# Antibody Fv variants against Cognatishimia acylphosphatase

Target, acylphosphatase from Cognatishimia: MSLSVEARVTGRVQGVAYRNWTRSRARALGLTGWVRNDVSGAVIAHLEGDKKTVHQMVEELWSGPGAASVRDVQHRAISQDHTSTHFEIID

Starting Fv (each chain numbered sequentially; H: marks heavy-chain residues, L: light-chain residues, and target residues have no prefix): VH: QVQLVQSGAEVKKPGSSVKVSCKASGYIFSRGVISWVRQAPGQGLEWMGRISVFIDYANYAQKFQGRVTITADKSTSTAYMELSSLRSEDTAVYYCARMKLGKTGSRALDYWGQGTTVTVSS VL: QSVLTQPPSASGTPGQRVTISCSGSSSNFGGLYINWYQQLPGTAPKLLIYDNNKRARGVPDRFSGSKSGTSASLAISGLQSEDEADYYCAAFITSLQVYVFGGGIKLTVL

Backbone model:
């Protein structure tokens, strides 16, 4: 069963390799979508794939790389992006 | 300090259901994960399932799929485990435990409730 | 079909170093992070070691964990009578999103 989620990660999450970590984990889990820095200082991710795996990734967003300090993770279901075939950092 | 306080002992008949509560304090419950673990007399620990409160998502060990429901009430900082169609082999002590979210994904159970004895007999 | 296997019992004498083990299959054990729990008689389990070798808060440094190949070990140095308990290894299986315990090992202090 497929699920698409937009996640918003706040805290000390830019400039700490958070996007690289997110891409690496999402690819290892077989998810598609993207991750980007937002002008607010947040990191935004779109995660698509198997429902169980998407929930696993949302949980892992609380961890991030060692230099990150996550204050909050917000998420919501979104419409599926059928054009995504990989997981990429976008700017 | 983190504390998990469970509801009291239950005596149940076969075929009925039991709902055990676990009230959490000392951390932000809405961002946490609560697991349920049981132990039959003289037996080892058996993981039943968990709920990720912040995403309102529960998943269960295969053995209990279809009989167990794990829920949480953010307003009271309380998790619940409901086990249906009880049998004598469900006689056990039932624990709730906080599952930590760490960098490795190990999901260690770092704080435990005191346990709730459920006895299923006719 | 246990993912994690432990011997049923072990023993030692006060002051001794004892090592208790936990093993799994070579196909999935290498990716696991092993946690260790102590359960004193009549009490809830207590986290001792997480992430293979990290001590939980308040746990004395005479408890240590390690993992190599298809085996993980909990070592207790300076064995004391209060260390008589059941010890469980455990791991979260990320691909299945489930937590598993080993069968437990009863440690007797003679």
């Amino acid at each position: 069963m497929s699920l698409s989620v937009e996640a918003r990660v706040t805290g000390r999450v830019q400039g700490v390799a958070y996007r690289n970590w997110t891409r690496s984990r999402a690819r290892a889990l077989g998810l598609t979508g993207w991750v980007r820095n937002d002008v607010s200082g947040a990191v935004i991710a779109h995660l698509e794939g198997d429902k169980k795996t998407v929930h696993q990734m949302v949980e892992e967003l609380w961890s991030g790389p060692g230099a990150a300090s996550v204050r909050d993770v917000q998420h919501r279901a979104i419409s599926q992006d059928h054009t995504s075939t990989h997981f990429e950092i976008i700017d | 300090q983190v504390q998990l306080v469970q509801s009291g002992a239950e005596v149940k008949k076969p075929g009925s259901s039991v709902k055990v509560s676990c009230k959490a304090s000392g951390y932000i419950f809405s961002r946490g994960v609560i697991s349920w673990v049981r132990q039959a007399p003289g037996q080892g620990l058996e993981w039943m399932g968990r709920i990720s409160v912040f995403i309102d998502y529960a998943n269960y060990a295969q053995k209990f799929q279809g009989r167990v429901t794990i829920t949480a009430d953010k307003s009271t900082s309380t998790a619940y485990m409901e086990l249906s169609s009880l049998r004598s082999e469900d006689t056990a002590v039932y624990y709730c435990a906080r599952m930590k979210l760490g960098k490795t994904g190990s999901r260690a159970l770092d704080y435990w409730g005191q346990g709730t004895t459920v006895t299923v007999s006719s | 079909q246990s993912v994690l296997t432990q011997p049923p019992s072990a023993s030692g004498t006060p002051g001794q170093r004892v090592t208790i083990s936990c093993s799994g299959s070579s196909s999935n054990f290498g990716g696991l992070y092993i946690n260790w729990y102590q359960q004193l008689p009549g009490t809830a389990p207590k986290l001792l070691i997480y992430d293979n070798n990290k001590r939980a808060r308040g746990v004395p440094d005479r408890f240590s964990g390690s993992k190599s190949g298809t085996s993980a070990s909990l070592a207790i140095s300076g064995l004391q009578s209060e260390d008589e308990a059941d010890y469980y290894c455990a791991a979260f299986i990320t691909s299945l999103q489930v937590y598993v315990f080993g069968g437990g090992i009863k440690l007797t202090v003679l």

Every structure and binding outcome described here was computed, and none was measured.

## Trial 1: H:Val33

Arginine in place of H:Val33, in CDR-H1, was predicted to bind far worse than the starting design, which remained the incumbent. The valine had only grazed the target's Glu59. Arginine might seem a natural partner for that acid, but the variant could not be placed reliably, perhaps because the long side chain lacked room.

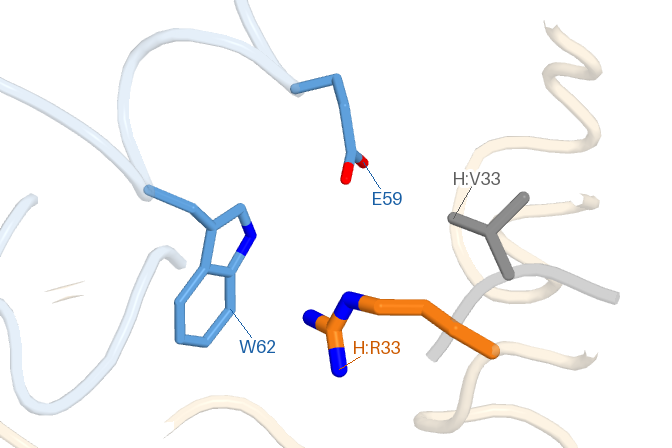
Arginine (orange) in place of H:Val33 (gray), with target residues Glu59 and Trp62 in blue. In every panel, a dashed line is a polar contact in that particular model; the text follows the consensus of the predictions, so the two can differ.

## Trial 2: H:Leu101

Isoleucine in place of H:Leu101, in CDR-H3, left predicted binding about the same and was not kept. Leucine had rested against Trp62, whereas isoleucine lay against Glu59. Nearby packing rearranged, and the backbone of H:Gly102 lost its hydrogen bond to Ser63. Either aliphatic shape seemed acceptable here.

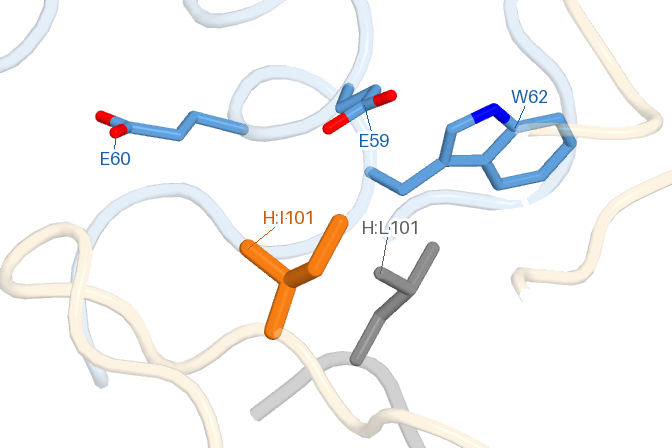
Isoleucine in place of H:Leu101, with target Glu59, Glu60 and Trp62.

## Trial 3: H:Gly105

Leucine in place of H:Gly105, in CDR-H3, was predicted to strengthen binding greatly, and this variant became the incumbent. Glycine had made no lasting contact, while leucine reached Glu60 on a target helix. H:Phe54 also gained packing against Val73 and His75, and H:Ile55 traded His75 for Glu59. Glutamate has a nonpolar stem beneath its charged tip, and covering that stem plausibly contributed to the gain.

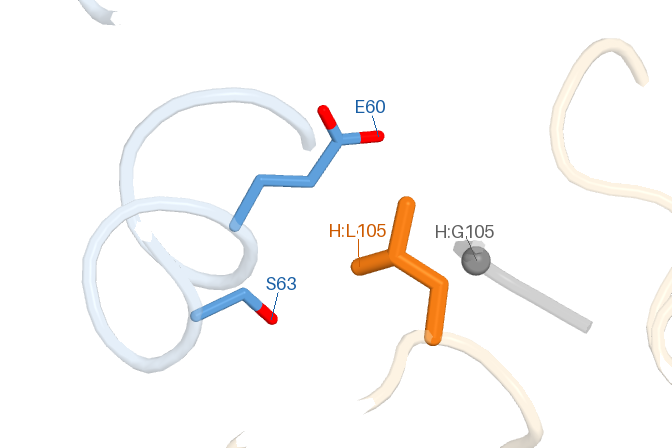
Leucine in place of H:Gly105, with target Glu60 and Ser63.

## Trial 4: H:Phe54, H:Gly102 and H:Thr104

This trial put tyrosine in place of H:Phe54 in CDR-H2, along with tyrosine in place of H:Gly102 and asparagine in place of H:Thr104 in CDR-H3. The variant was far inferior by the score and was dropped.

The phenylalanine had nestled among Val58, Glu59, Trp62, Val73 and His75, with a backbone hydrogen bond to His75. The glycine backbone had bonded to Ser63, which the threonine only brushed. No reliable pose emerged for the variant. Crowding was a possible cause, but no single replacement could be blamed.

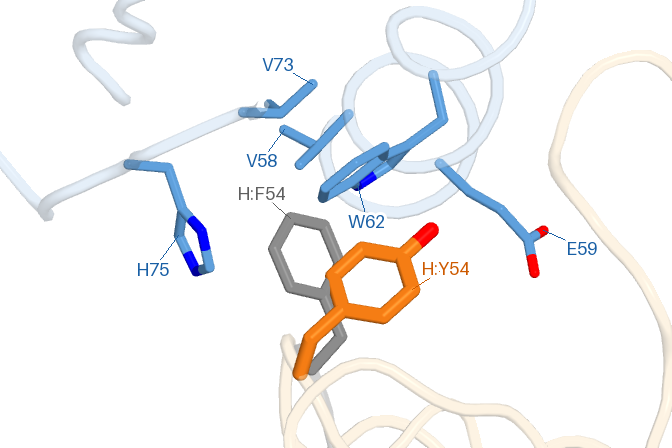
Tyrosine in place of H:Phe54, with target Val58, Glu59, Trp62, Val73 and His75.

## Trial 5: H:Ser52

Threonine in place of H:Ser52, in CDR-H2, was expected to hurt binding badly, so serine stayed. Threonine preserved the hydrogen bond to Glu59 and added packing against it. However, H:Phe54 lost both its packing and its backbone bond with His75, and H:Ile55 moved from Glu59 to His75. The extra methyl group may have nudged the loop out of a close fit.

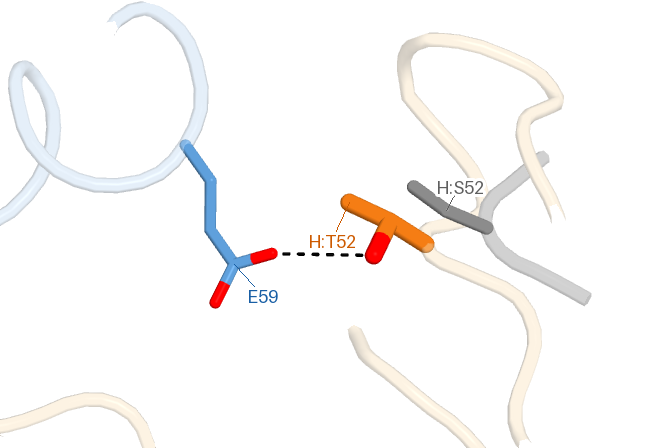
Threonine in place of H:Ser52, with target Glu59.

## Trial 6: H:Arg31, H:Ile55 and L:Phe92

Three replacements came together: lysine in place of H:Arg31 (CDR-H1), leucine in place of H:Ile55 (CDR-H2) and tryptophan in place of L:Phe92 (CDR-L3). The combination was predicted to bind better, and all three were carried forward.

Lysine preserved arginine's contact with Trp62 and its salt bridge to Asp72. Leucine covered His55, Val58 and Glu59 as isoleucine had, and also reached His75. Tryptophan, whose ring carries an NH donor, formed a hydrogen bond to Gln56 where phenylalanine had made no stable contact. Elsewhere, L:Thr94 met Gln56 and H:Arg107 paired with Glu59, while H:Lys103 lost hydrogen bonds to Ser63 and Pro65. The credit could not be divided among the replacements.

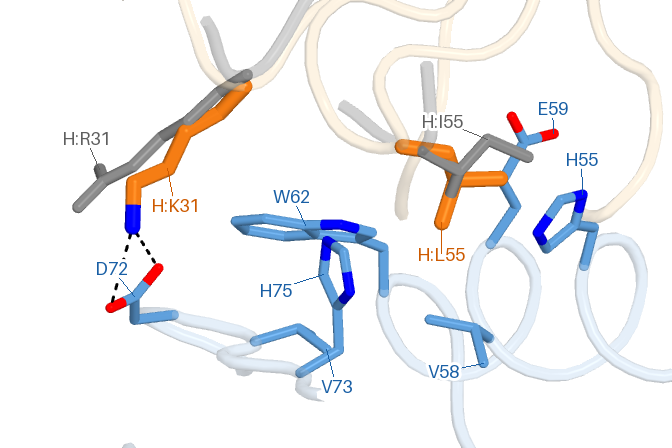
Leucine in place of H:Ile55 and lysine in place of H:Arg31, with target residues including His55, Val58, Trp62 and Asp72.

## Trial 7: H:Arg50, H:Phe54 and L:Thr94

With tyrosine in place of H:Arg50 and tryptophan in place of H:Phe54 in CDR-H2, plus leucine in place of L:Thr94 in CDR-L3, the Fv was far less likely to bind, by the model. The incumbent stood.

The arginine had formed a salt bridge with Glu59, the phenylalanine had filled the patch beside Trp62, and the threonine had leaned on Gln56. The variant had no dependable pose, so the lost charge and added bulk remained only possible explanations.

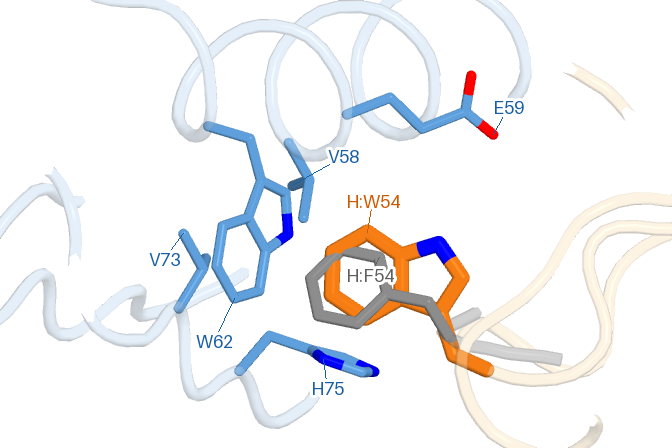
Tryptophan in place of H:Phe54, with target Val58, Glu59, Trp62, Val73 and His75.

## Trial 8: H:Leu55

Asparagine in place of H:Leu55 was predicted to weaken binding and was not adopted. Leucine had lain across His55, Val58, Glu59 and His75. Asparagine formed hydrogen bonds to Glu59 and the His55 backbone, but packed only against His55. Polar groups must shed water to bond at an interface, and these new bonds probably did not repay the lost nonpolar contact.

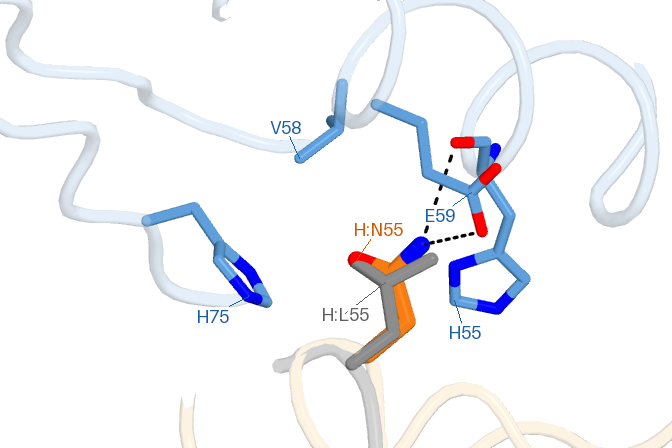
Asparagine in place of H:Leu55, with target His55, Val58, Glu59 and His75.

## Trial 9: H:Lys100

Leucine in place of H:Lys100, in CDR-H3, came out about level by the score, and lysine was retained. Neither residue engaged the target consistently, which probably explained why removing the charge mattered so little.

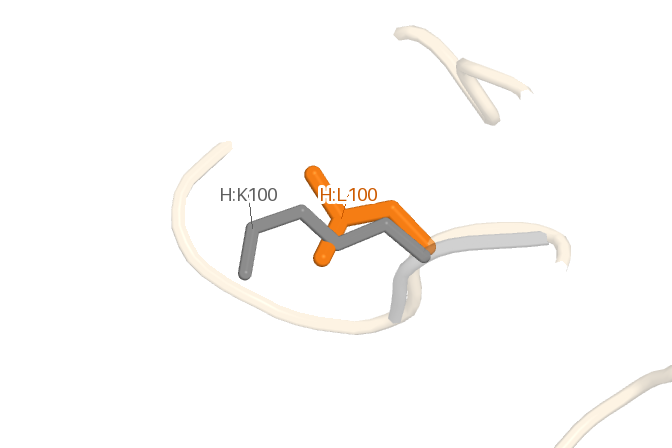
Leucine in place of H:Lys100, with no target residue near enough to draw.

## Trial 10: H:Arg50, H:Leu55 and L:Trp92

Lysine in place of H:Arg50, tyrosine in place of H:Leu55 and histidine in place of L:Trp92 were together predicted to weaken binding sharply. None was kept.

Lysine did not reproduce the salt bridge to Glu59, nor histidine the hydrogen bond to Gln56. The Fv shifted on the target, with tyrosine lying against Leu3, Val54 and His55. H:Lys31 lost Trp62 and Asp72, and H:Ser52 lost Glu59. The disruption thus reached well beyond the replaced residues, though its source was not isolated.

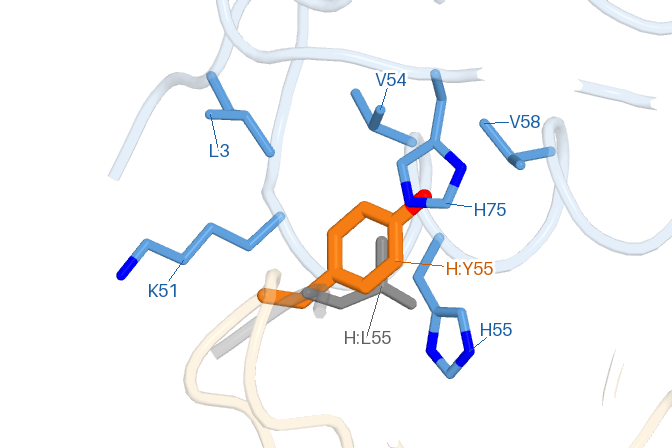
Tyrosine in place of H:Leu55, with the old binder laid onto the new pose and target residues including Leu3, Val54 and His55.

## Trial 11: H:Phe54, H:Leu101 and L:Trp92

This variant carried glutamate in place of H:Phe54, asparagine in place of H:Leu101 and leucine in place of L:Trp92. It was predicted to bind far worse than the incumbent and was set aside.

Both original heavy-chain residues had pressed against Glu59 and Trp62, and the tryptophan had bonded to Gln56. The new pose was too uncertain to interpret. An acid on a largely nonpolar patch beside Glu59 was plausibly unfavorable, but the other replacements could also have contributed.

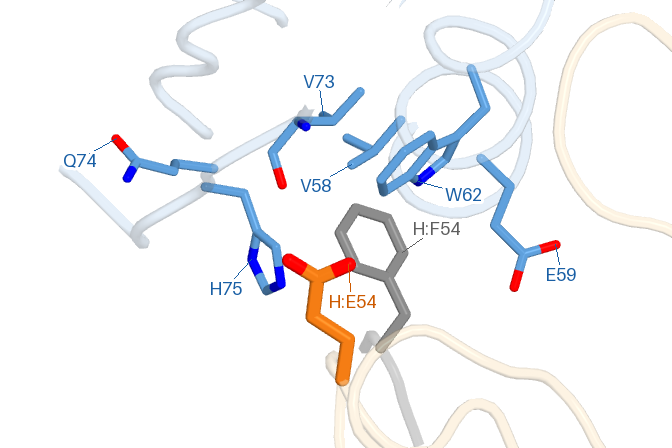
Glutamate in place of H:Phe54, with the variant laid onto the earlier pose beside target Val58, Glu59, Trp62, Val73, Gln74 and His75.

## Trial 12: H:Arg107

Phenylalanine in place of H:Arg107, in CDR-H3, was superior by the score and gave the new incumbent. The salt bridge to Glu59 gave way to packing against the same residue. H:Leu105 additionally reached Arg25, while H:Gly102 lost its backbone bond to Ser63. Since H:Arg50 already paired with Glu59, a ring covering the glutamate may have been worth more than another positive charge.

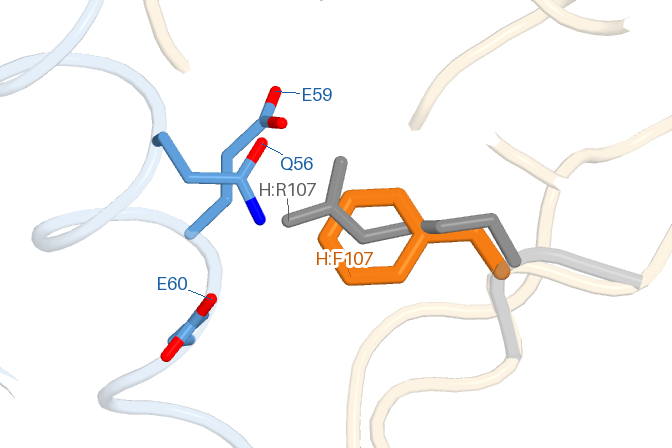
Phenylalanine in place of H:Arg107, with target Gln56, Glu59 and Glu60.

## Trial 13: H:Phe54, H:Gly102 and H:Leu105

Methionine in place of H:Phe54, valine in place of H:Gly102 and histidine in place of H:Leu105 were jointly expected to hurt binding greatly, leaving the incumbent unchanged.

Methionine held Glu59 and Trp62 but gave up Val58, Val73 and His75. Valine made no lasting contact where glycine had skimmed Trp62 and Ser63, and H:Leu101 slipped from Glu59 and Trp62 to Glu60. Histidine kept leucine's partners, reached Trp21 and added hydrogen bonds to Arg25, Gln56 and Glu60. The lost packing apparently outweighed those additions, although no replacement was tested alone.

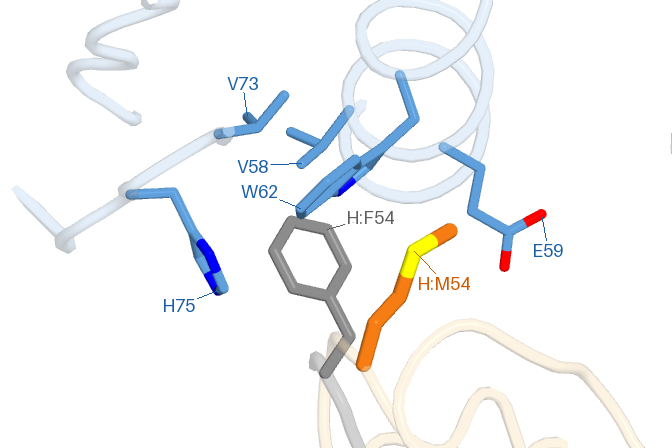
Methionine in place of H:Phe54, with target Val58, Glu59, Trp62, Val73 and His75.

## Trial 14: H:Tyr57

Serine in place of H:Tyr57, in CDR-H2, made no clear difference to predicted binding, so tyrosine stayed. The ring had rested on Lys51 and His55, whereas serine scarcely reached His55. That packing seemed to contribute little.

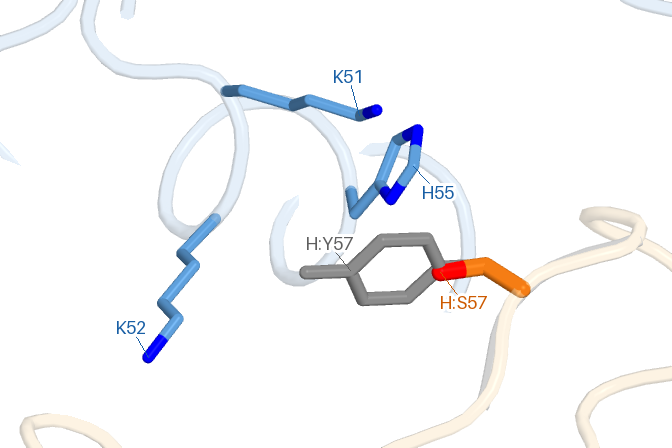
Serine in place of H:Tyr57, with target Lys51, Lys52 and His55.

## Trial 15: H:Leu101

Asparagine in place of H:Leu101 made the Fv much less likely to bind, by the model, and was rejected. Leucine had covered Glu59 and Trp62, while asparagine only brushed Trp62. H:Ser52 and H:Phe54 also lost contact with Glu59, and H:Leu105 with Arg25, although H:Lys103 gained bonds to the target backbone. Given that isoleucine had been tolerated earlier, nonpolar character probably mattered more here than exact shape.

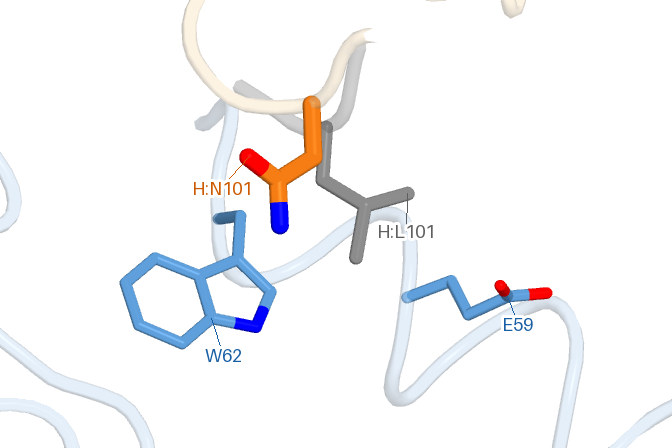
Asparagine in place of H:Leu101, with target Glu59 and Trp62.

## The best design and what the predictions favored

The design from trial 12 was the best overall, predicted to bind far better than the start and modelled with a confident interface. It carried the replacements H:Lys31, H:Leu55, H:Leu105, H:Phe107 and L:Trp92.

Final Fv: VH: QVQLVQSGAEVKKPGSSVKVSCKASGYIFSKGVISWVRQAPGQGLEWMGRISVFLDYANYAQKFQGRVTITADKSTSTAYMELSSLRSEDTAVYYCARMKLGKTLSFALDYWGQGTTVTVSS VL: QSVLTQPPSASGTPGQRVTISCSGSSSNFGGLYINWYQQLPGTAPKLLIYDNNKRARGVPDRFSGSKSGTSASLAISGLQSEDEADYYCAAWITSLQVYVFGGGIKLTVL

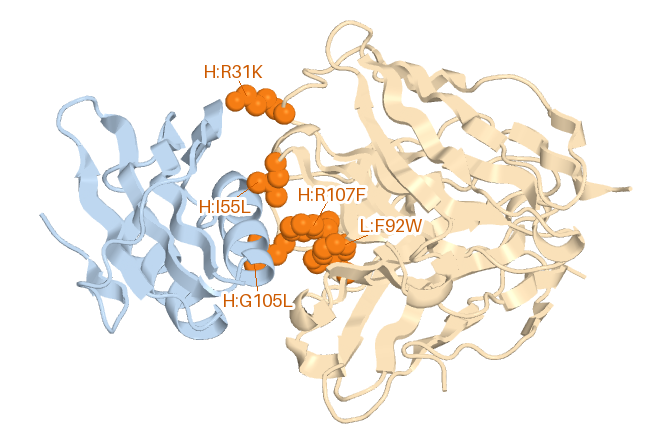
The final complex, with the target pale blue, the binder pale orange and side chains that differ from the start as orange spheres.

The predictions favored nonpolar cover over the target helix bearing Glu59 and Trp62, extending to Val73 and His75 on the adjacent strand. Single replacements supported aliphatic side chains at H:55, H:101 and H:105, and phenylalanine at H:107. H:Phe54 spanned helix and strand, and every variant that replaced it fared far worse, though always with other changes present.

The favored polar contacts were H:Arg50 and H:Ser52 with Glu59, a positive residue at H:31 with Asp72, and L:Trp92 with Gln56. H:57 and H:100 appeared tolerant of change.

The predictions argued against arginine at H:33, even an extra methyl group at H:52, and asparagine at H:55 or H:101, where new hydrogen bonds did not appear to make up for lost packing.